User: The target is a bacterial protein containing a VRR-NUC domain, and this sequence may cover just one domain: MTEQQIQKEIIKYLESIGAYTIKTIRTNRAGTPDIIACLDGKFIAIEVKRKGNKPTPLQLAKIEQIRASGGIAFIAYSKDDVVKCLSGSF

The starting minibinder is: DETLEEEAERYERFFSNLREEAARLKLSAEQYERLARAVFAYMQAFGEYAEEEKKEGASERTLAILAFIFTTMFNAYAFFASKAEELRRQ

This is the structural model for those sequences.
Amino acid sequence: MTEQQIQKEIIKYLESIGAYTIKTIRTNRAGTPDIIACLDGKFIAIEVKRKGNKPTPLQLAKIEQIRASGGIAFIAYSKDDVVKCLSGSF
Amino acid sequence: DETLEEEAERYERFFSNLREEAARLKLSAEQYERLARAVFAYMQAFGEYAEEEKKEGASERTLAILAFIFTTMFNAYAFFASKAEELRRQ
């Protein structure tokens, strides 16, 4: 699957469980996560990667900044990764 | 293709939904603080993106819209931080 197809699957899942989501399009050079969502009063940020591709150091740094601040933030290679990460956070 | 103005409207709606959901769930001071810090971290990442756009010669119109998006994030952060502080005084 392409990265865009994985993003669509993740957004569909998130919205099916009640999240309000946006896909960020213009911020990729800054390492800003591809998807942000609000669900049950929580801020969620997701960087999406194809299997075999690694996040850049900048992408990892942004994910860690949000996570260290108390947000839910992670790298996902599939919808199943999102399901697993969110089940551990709720 | 989505315009930058349309993207800005999605950010505004996102943070409005996040504020409304947090208020409805009657979050604790700690939960509001975590939310404030997560939004602040994301806002900082967005600010770095906006600075890179400025360095690369973005139009004044583009920079004004990016500043509006940043302000939307700041207003959400400030609301959550204020709620956290209010609850801690109780």
């Amino acid at each position: 699957m392409t990265e865009q197809q994985i993003q669509k699957e993740i957004i569909k899942y998130l919205e099916s469980i009640g999240a309000y989501t946006i896909k960020t399009i213009r911020t990729n050079r800054a390492g800003t996560p591809d998807i942000i969502a609000c669900l049950d009063g929580k801020f969620i940020a997701i960087e999406v990667k194809r299997k075999g591709n690694k996040p850049t150091p900048l992408q990892l740094a942004k994910i860690e900044q949000i996570r260290a601040s108390g947000g839910i933030a992670f790298i996902a290679y599939s919808k199943d990764d999102v399901v697993k990460c969110l089940s551990g956070s709720f | 293709d989505e315009t930058l103005e349309e993207e800005a409207e999605r950010y505004e709606r996102f943070f409005s939904n996040l504020r409304e959901e947090a208020a409805r769930l009657k979050l604790s001071a700690e939960q509001y603080e975590r939310l404030a810090r997560a939004v602040f971290a994301y806002m900082q990442a967005f600010g770095e993106y906006a600075e890179e756009e400025k360095k690369e010669g973005a139009s004044e119109r583009t920079l004004a819209i990016l500043a509006f998006i940043f302000t939307t994030m700041f207003n959400a952060y400030a609301f959550f931080a204020s709620k956290a502080e209010e609850l801690r005084r109780q």

Where does it sit?

Reply: Two binder helices lie across the target's strand residues Tyr20, Ile22, Ile36, Cys38 and Phe43. Around these are the target's Arg26 and Arg29 loop, its Asp40 turn, and a helix bearing Lys62, Gln65, Ile66 and Ser69. All structures and binding effects here are computed, not measured.

User: True or false: the design with Arg10Phe, Leu25Tyr, Glu53Ile and Glu56Asp is predicted to outperform the start.

Reply: False, it is predicted to underperform. Binder positions 53 and 56 lose their salt bridges to target Arg29. Phe10 still lies against target Ile22 but cannot make arginine's hydrogen bond to the Lys23 backbone. Tyr25 adds a hydrogen bond to target Asp40, which apparently does not compensate. The start remains the working design.

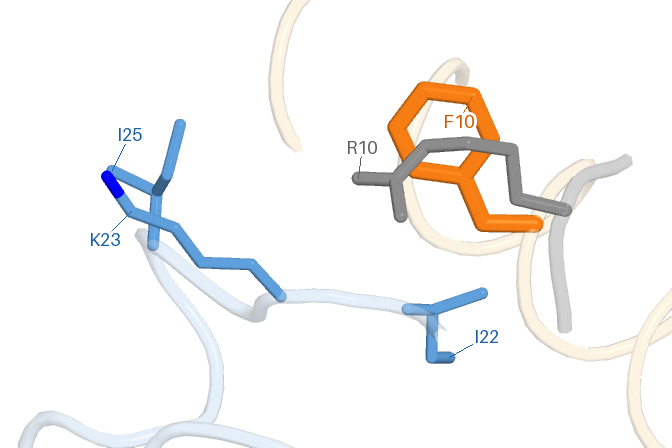
Arg10Phe, with the old side chain gray, the new one orange, and target Ile22, Lys23 and Ile25 blue. Dashes in these pictures mark polar contacts in a single prediction; the discussion ignores those that don't recur across predictions.

User: Do Ala22Thr, Leu35Arg, Ala38Ser and Glu53Asn improve binding?

Reply: No, the prediction is a large regression, with no reliable placement of the binder. Its Leu35 and Ala38 normally rest on target Phe43, so charged or polar replacements may suit that ring poorly, though no single substitution can be blamed.

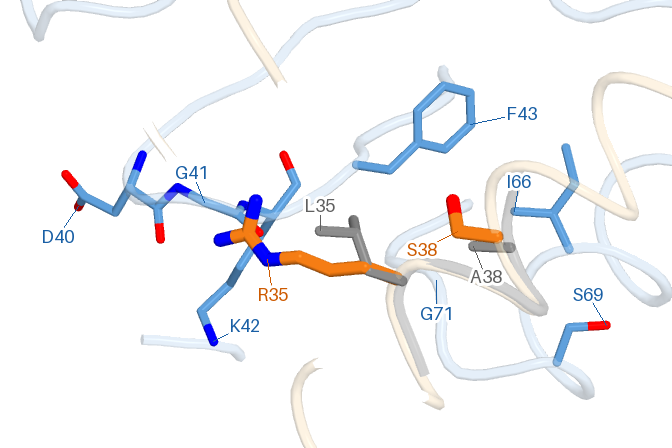
Ala38Ser and Leu35Arg, overlaid on the earlier pose near target Lys42, Phe43 and Ile66.

User: After Leu4Met, Leu18Arg, Glu21Asp and Phe46Tyr, does binding go down?

Reply: Yes, predicted binding goes down sharply, and no dependable complex emerges. In the working design, Leu18 touches target Cys38, and Glu21 hydrogen-bonds to the backbone of target Asp40 and Gly41. Arginine may bury a charge there, while the shorter aspartate may not reach the turn.

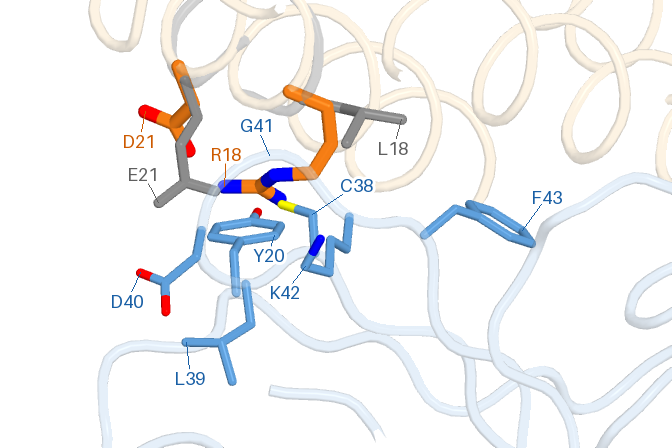
Glu21Asp and Leu18Arg, overlaid on the earlier pose near target Cys38, Asp40 and Gly41.

User: Does Ala38His weaken the interaction?

Reply: Yes, it weakens the modelled interaction. Alanine contacts target Phe43, whereas histidine also hydrogen-bonds to that residue's backbone and reaches target Ile44, Ile66 and Gly71. These gains do not explain the decline. The bulky ring may shift the neighboring helix, since binder Asn17 and Glu21 lose their packing against target Tyr20 and Asp40.

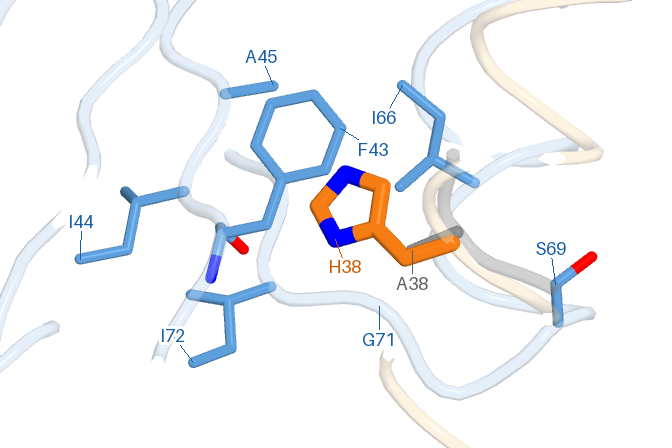
Ala38His among target Phe43, Ile44, Ile66 and Gly71.

User: True or false: Ala45Ile would outperform the working design.

Reply: True, it is expected to bind better, and it becomes the working design. Alanine meets only target Lys62, while isoleucine extends to Gln65 and Ile66 as well. The larger hydrophobic side chain probably fills spare room along the target helix. Binder Arg37 also gains a hydrogen bond to the backbone of target Ser69.

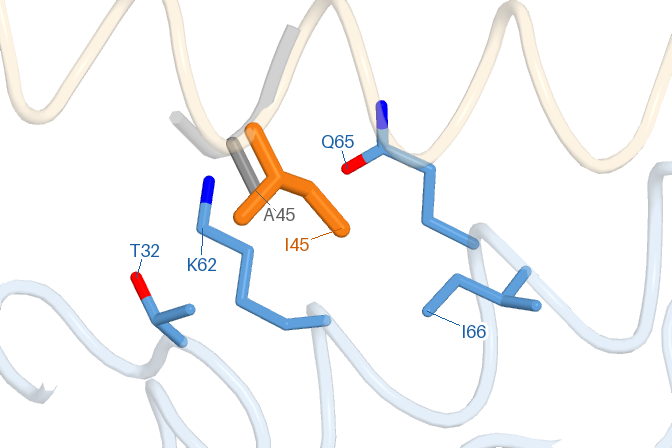
Ala45Ile beside target Thr32, Lys62, Gln65 and Ile66.

User: Is adding Arg10Gln, Asn17Leu, Leu25Lys and Ala38Thr an improvement?

Reply: Yes, a predicted improvement, and all four join Ile45 in the working design. Lys25 adds a salt bridge to target Asp40. Thr38 keeps the contact with target Phe43 and hydrogen-bonds to Ser69 and the Gly71 backbone, plausibly because its methyl and hydroxyl suit this mixed surface. Leu17 offers target Tyr20 a nonpolar partner, while Gln10 gives up the bond to target Lys23. Their separate contributions are unknown.

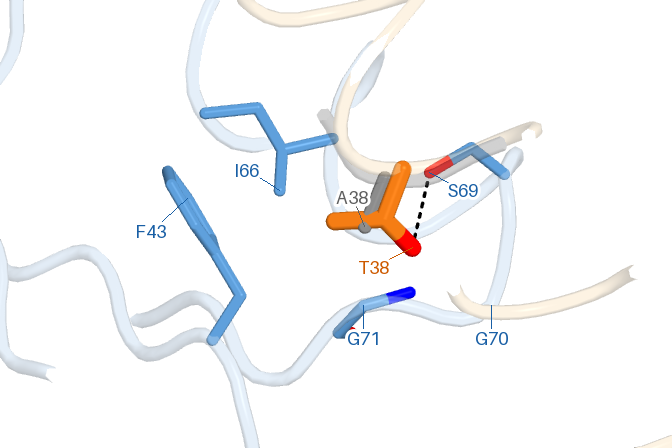
Ala38Thr with target Phe43, Ser69 and Gly71.

User: With Leu4Ile, Leu18Tyr, Arg34Lys and Glu52Ile, does binding drop?

Reply: Yes, computed binding drops steeply, and the binder sits differently. Leu18 normally nestles against target Cys38, Gly41, Lys42 and Phe43, but Tyr18 has no lasting contact, nor does Lys34. Ile4 leaves target Arg26, and Ile52 meets target Tyr77. With the whole pose changed, the cause is hard to locate.

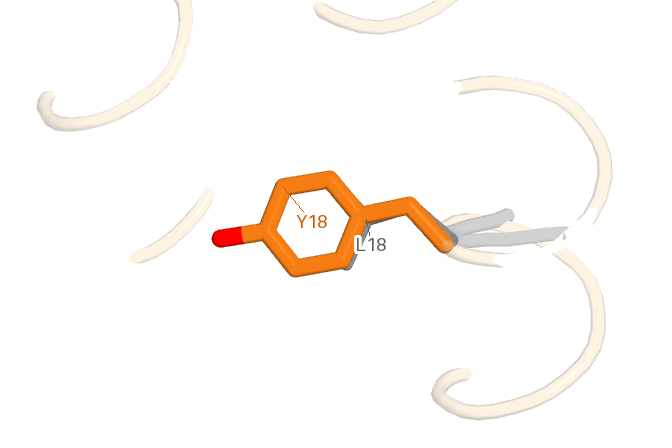
Leu18Tyr, with the old binder overlaid on the new pose and no target residue near enough to draw.

User: Do Glu21His, Ala41Met, Tyr42Ala and Glu53Asp weaken the interaction?

Reply: Yes, they are predicted to weaken it. His21 loses the backbone hydrogen bonds to target Asp40 and Gly41. Removing the binder's Tyr42 ring gives up target Thr32 and Ile36, leaving only Phe43. Met41 gains packing against target Gln65 and Ile66, and Asp53 retains the salt bridges, but the losses seem to dominate.

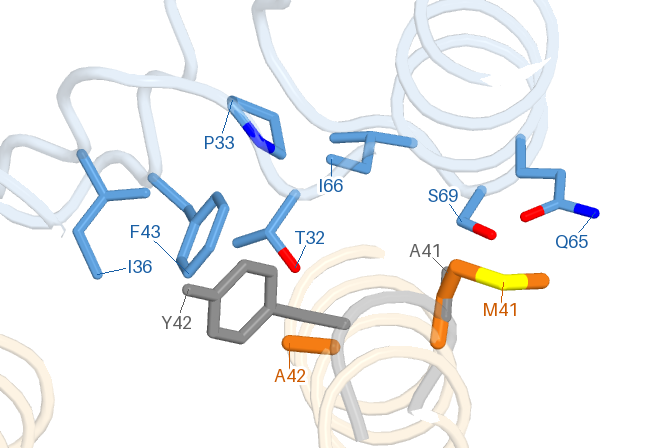
Tyr42Ala and Ala41Met near target Thr32, Ile36, Phe43, Gln65 and Ile66.

User: True or false: Leu17Ile, Leu18Glu, Glu48Ala and Glu53Arg together would beat the working design.

Reply: False, predicted binding is far poorer, with no trustworthy pose. Glu18 would put a charge on a largely nonpolar patch, Ala48 cannot pair with target Lys62, and Arg53 would face target Arg26 and Arg29 with a like charge. Any of these could contribute.

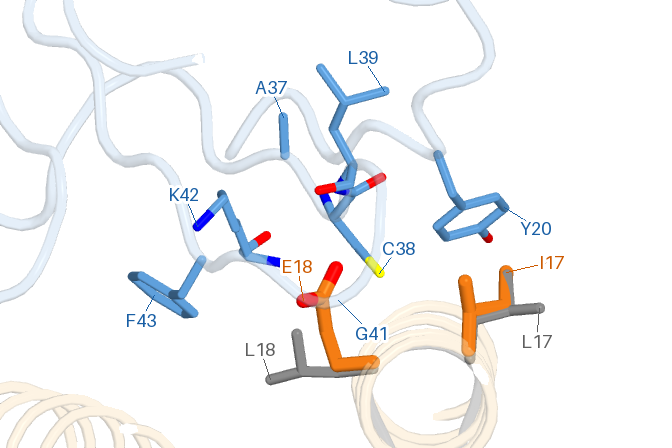
Leu18Glu and Leu17Ile, overlaid on the earlier pose near target Tyr20, Cys38 and Phe43.

User: Does the design with Tyr11Thr, Leu18Tyr, Glu21Ser and Leu35His improve binding?

Reply: No, it is a computed regression. Thr11 only grazes target Ile22 and loses Thr27 and Ile36. Ser21 bonds to the backbone of target Gly41 but no longer Asp40, and His35 stays marginal. Here Tyr18 keeps leucine's partners, so tyrosine at this position does not necessarily displace the binder.

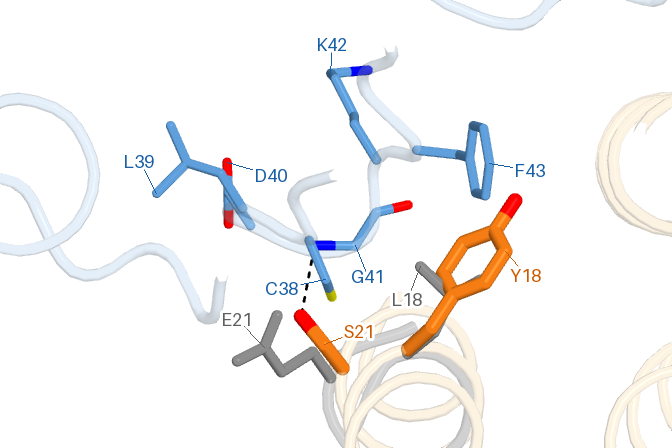
Leu18Tyr and Glu21Ser beside target Cys38, Asp40, Gly41 and Phe43.

User: Does binding fall after Glu21Gln, Tyr42Phe, Glu52Asp and Glu56Arg?

Reply: No, it is predicted to stay about level, so the working design stands. Gln21 preserves the backbone hydrogen bonds, and Phe42 still covers target Thr32, Ile36 and Phe43, suggesting that neither the glutamate's charge nor the tyrosine's hydroxyl is essential. Asp52 remains peripheral, and Arg56 replaces a salt bridge with a like charge beside target Arg29.

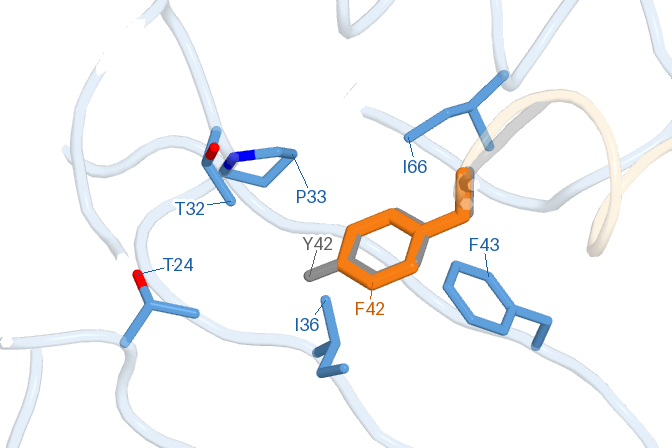
Tyr42Phe with target Thr32, Ile36 and Phe43.

User: Do Glu7Asp, Arg34Met, Tyr42Asn and Ile45Val loosen the interaction?

Reply: Yes, the modelled interaction weakens greatly. Asp7 loses glutamate's hydrogen bonds to target Ile25, Arg26 and Thr27. Asn42 loses target Thr32 and Ile36, and Val45 no longer reaches target Gln65 or Ile66, while Met34 stays on target Gly70. Shortening several side chains at once probably leaves gaps across the interface.

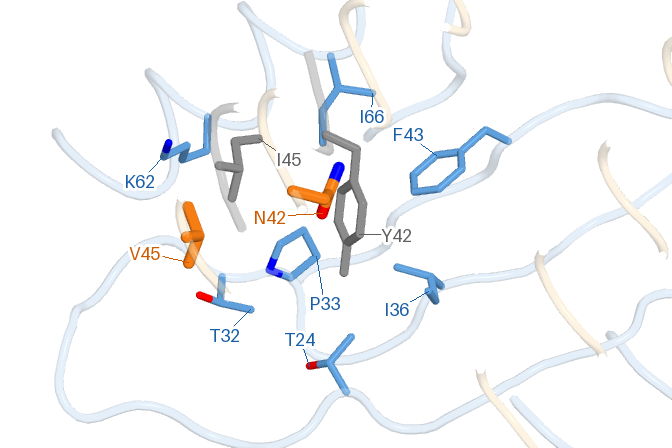
Ile45Val and Tyr42Asn near target Thr32, Ile36, Phe43, Lys62 and Ile66.

User: True or false: Arg37Phe would bind better than the working design.

Reply: False, the two are predicted to roughly tie, and Arg37 stays. Phenylalanine merely brushes target Ser69 instead of hydrogen-bonding to its backbone, so that bond appears to add little.

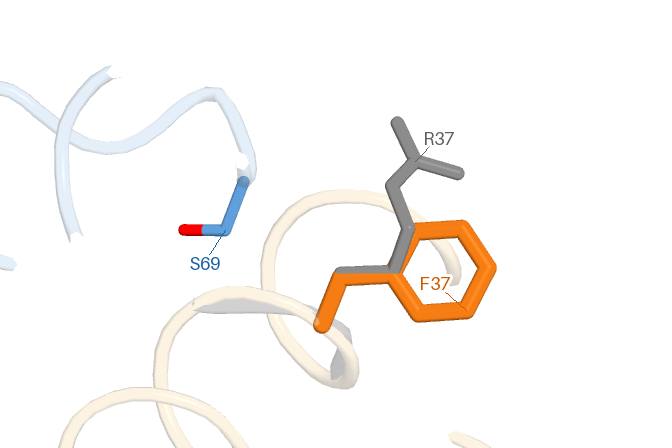
Arg37Phe beside target Ser69.

User: Is Tyr49Ala an improvement?

Reply: No, computed binding is about the same, and Tyr49 is kept. Alanine loses the hydrogen bonds to target Arg26 and the contact with Thr27, but still touches Arg29. Binder Glu52 gains a salt bridge to that arginine, which may compensate, although binder Lys25 loses its bridge to target Asp40.

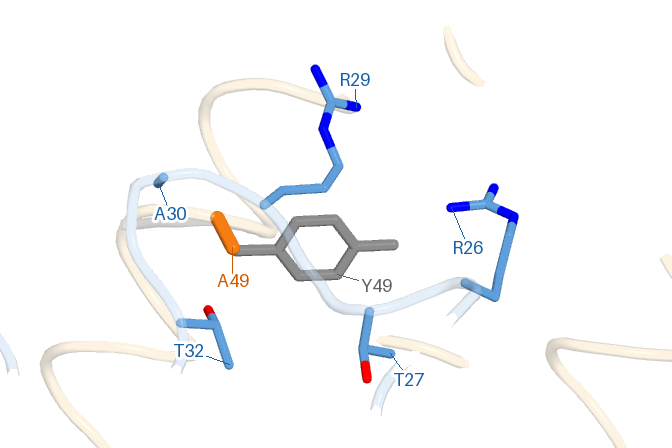
Tyr49Ala with target Arg26, Thr27 and Arg29.

User: After Arg34Lys, does binding go down?

Reply: No, it is expected to stay level, and the substitution is not carried forward. Either side chain rests against target Gly70. This suggests that Lys34 alone does not account for the earlier design's altered pose.

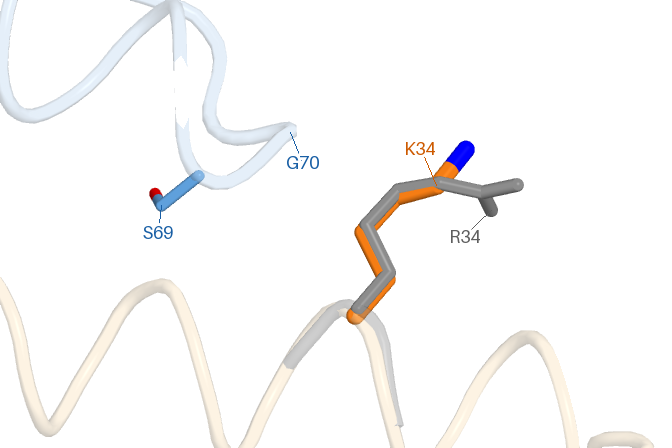
Arg34Lys near target Ser69 and Gly70.

User: Does Glu56Ser weaken the interaction?

Reply: No, the predicted interaction is essentially unaffected, and Glu56 remains. Serine gives up the salt bridge to target Arg29 and finds no other stable partner. Binder Glu53 also pairs with that arginine, perhaps making the bridge redundant.

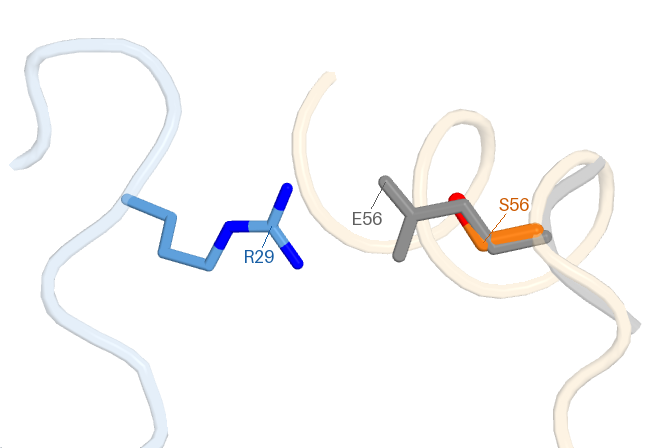
Glu56Ser near target Arg29.

User: True or false: Tyr11Gly, Arg34Glu, Gln44Glu and Tyr49Phe would outperform the working design.

Reply: False, the prediction is a near tie, so none is adopted. Glu34 stays on target Gly70, Glu44 keeps the hydrogen bond to target Gln65, and Phe49 lies against the target's arginine loop without tyrosine's hydrogen bonds. Gly11 loses target Thr27 and Ile36 and scarcely meets Ile22. The contacts do not explain why that loss is tolerated.

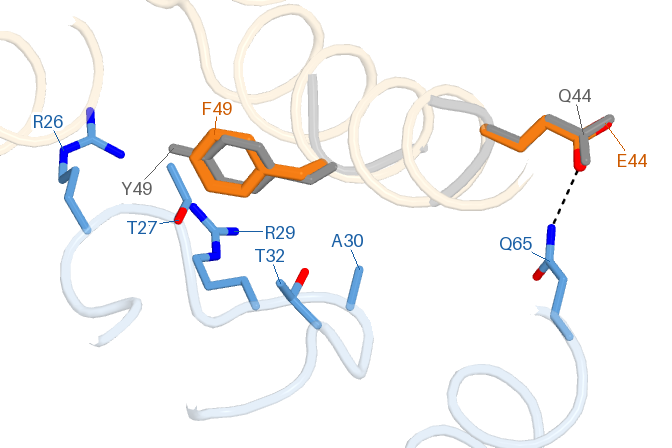
Tyr49Phe and Gln44Glu with target Arg26, Thr27, Arg29 and Gln65.

User: Which design is best overall?

Reply: The one carrying Arg10Gln, Asn17Leu, Leu25Lys, Ala38Thr and Ala45Ile, which is predicted to bind far better than the start, with a confidently modelled interface. Its sequence is: DETLEEEAEQYERFFSLLREEAARKKLSAEQYERLARTVFAYMQIFGEYAEEEKKEGASERTLAILAFIFTTMFNAYAFFASKAEELRRQ

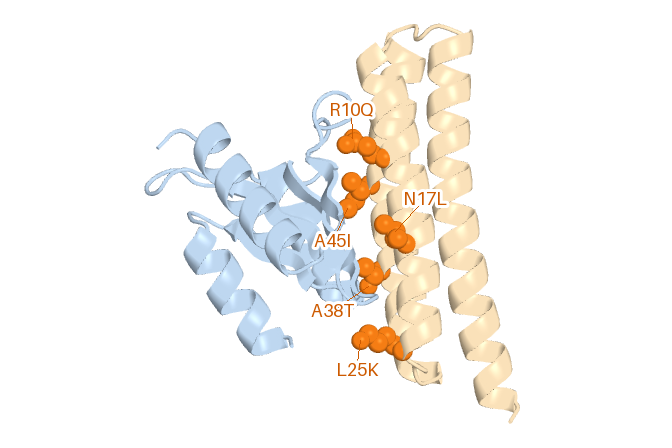
The whole complex, with the target pale blue, the binder pale orange and the substituted side chains as orange spheres.

User: What does this target want from a binder?

Reply: The predictions favor a hydrophobic center, with binder Phe14, Phe15, Leu18 and an aromatic ring at 42 covering the target's strands around Phe43, although positions 14 and 15 are never varied. Isoleucine at 45, against the target helix, is the only gain traced to a single substitution.

Around that center, they favor side chains long enough to hydrogen-bond to the target's loop backbones: glutamate at binder position 7, and glutamate or glutamine at 21. Compact Thr38, Leu17 by target Tyr20 and Lys25 by target Asp40 also fit, though all this evidence comes from combined substitutions. Binder positions 34, 37, 49 and 56 tolerate change.

The predictions argue against histidine at binder position 38 and, less directly, against charge at 18 or 35, shorter side chains at 7, 21, 42 or 45, and removing the salt bridges to target Arg29 altogether.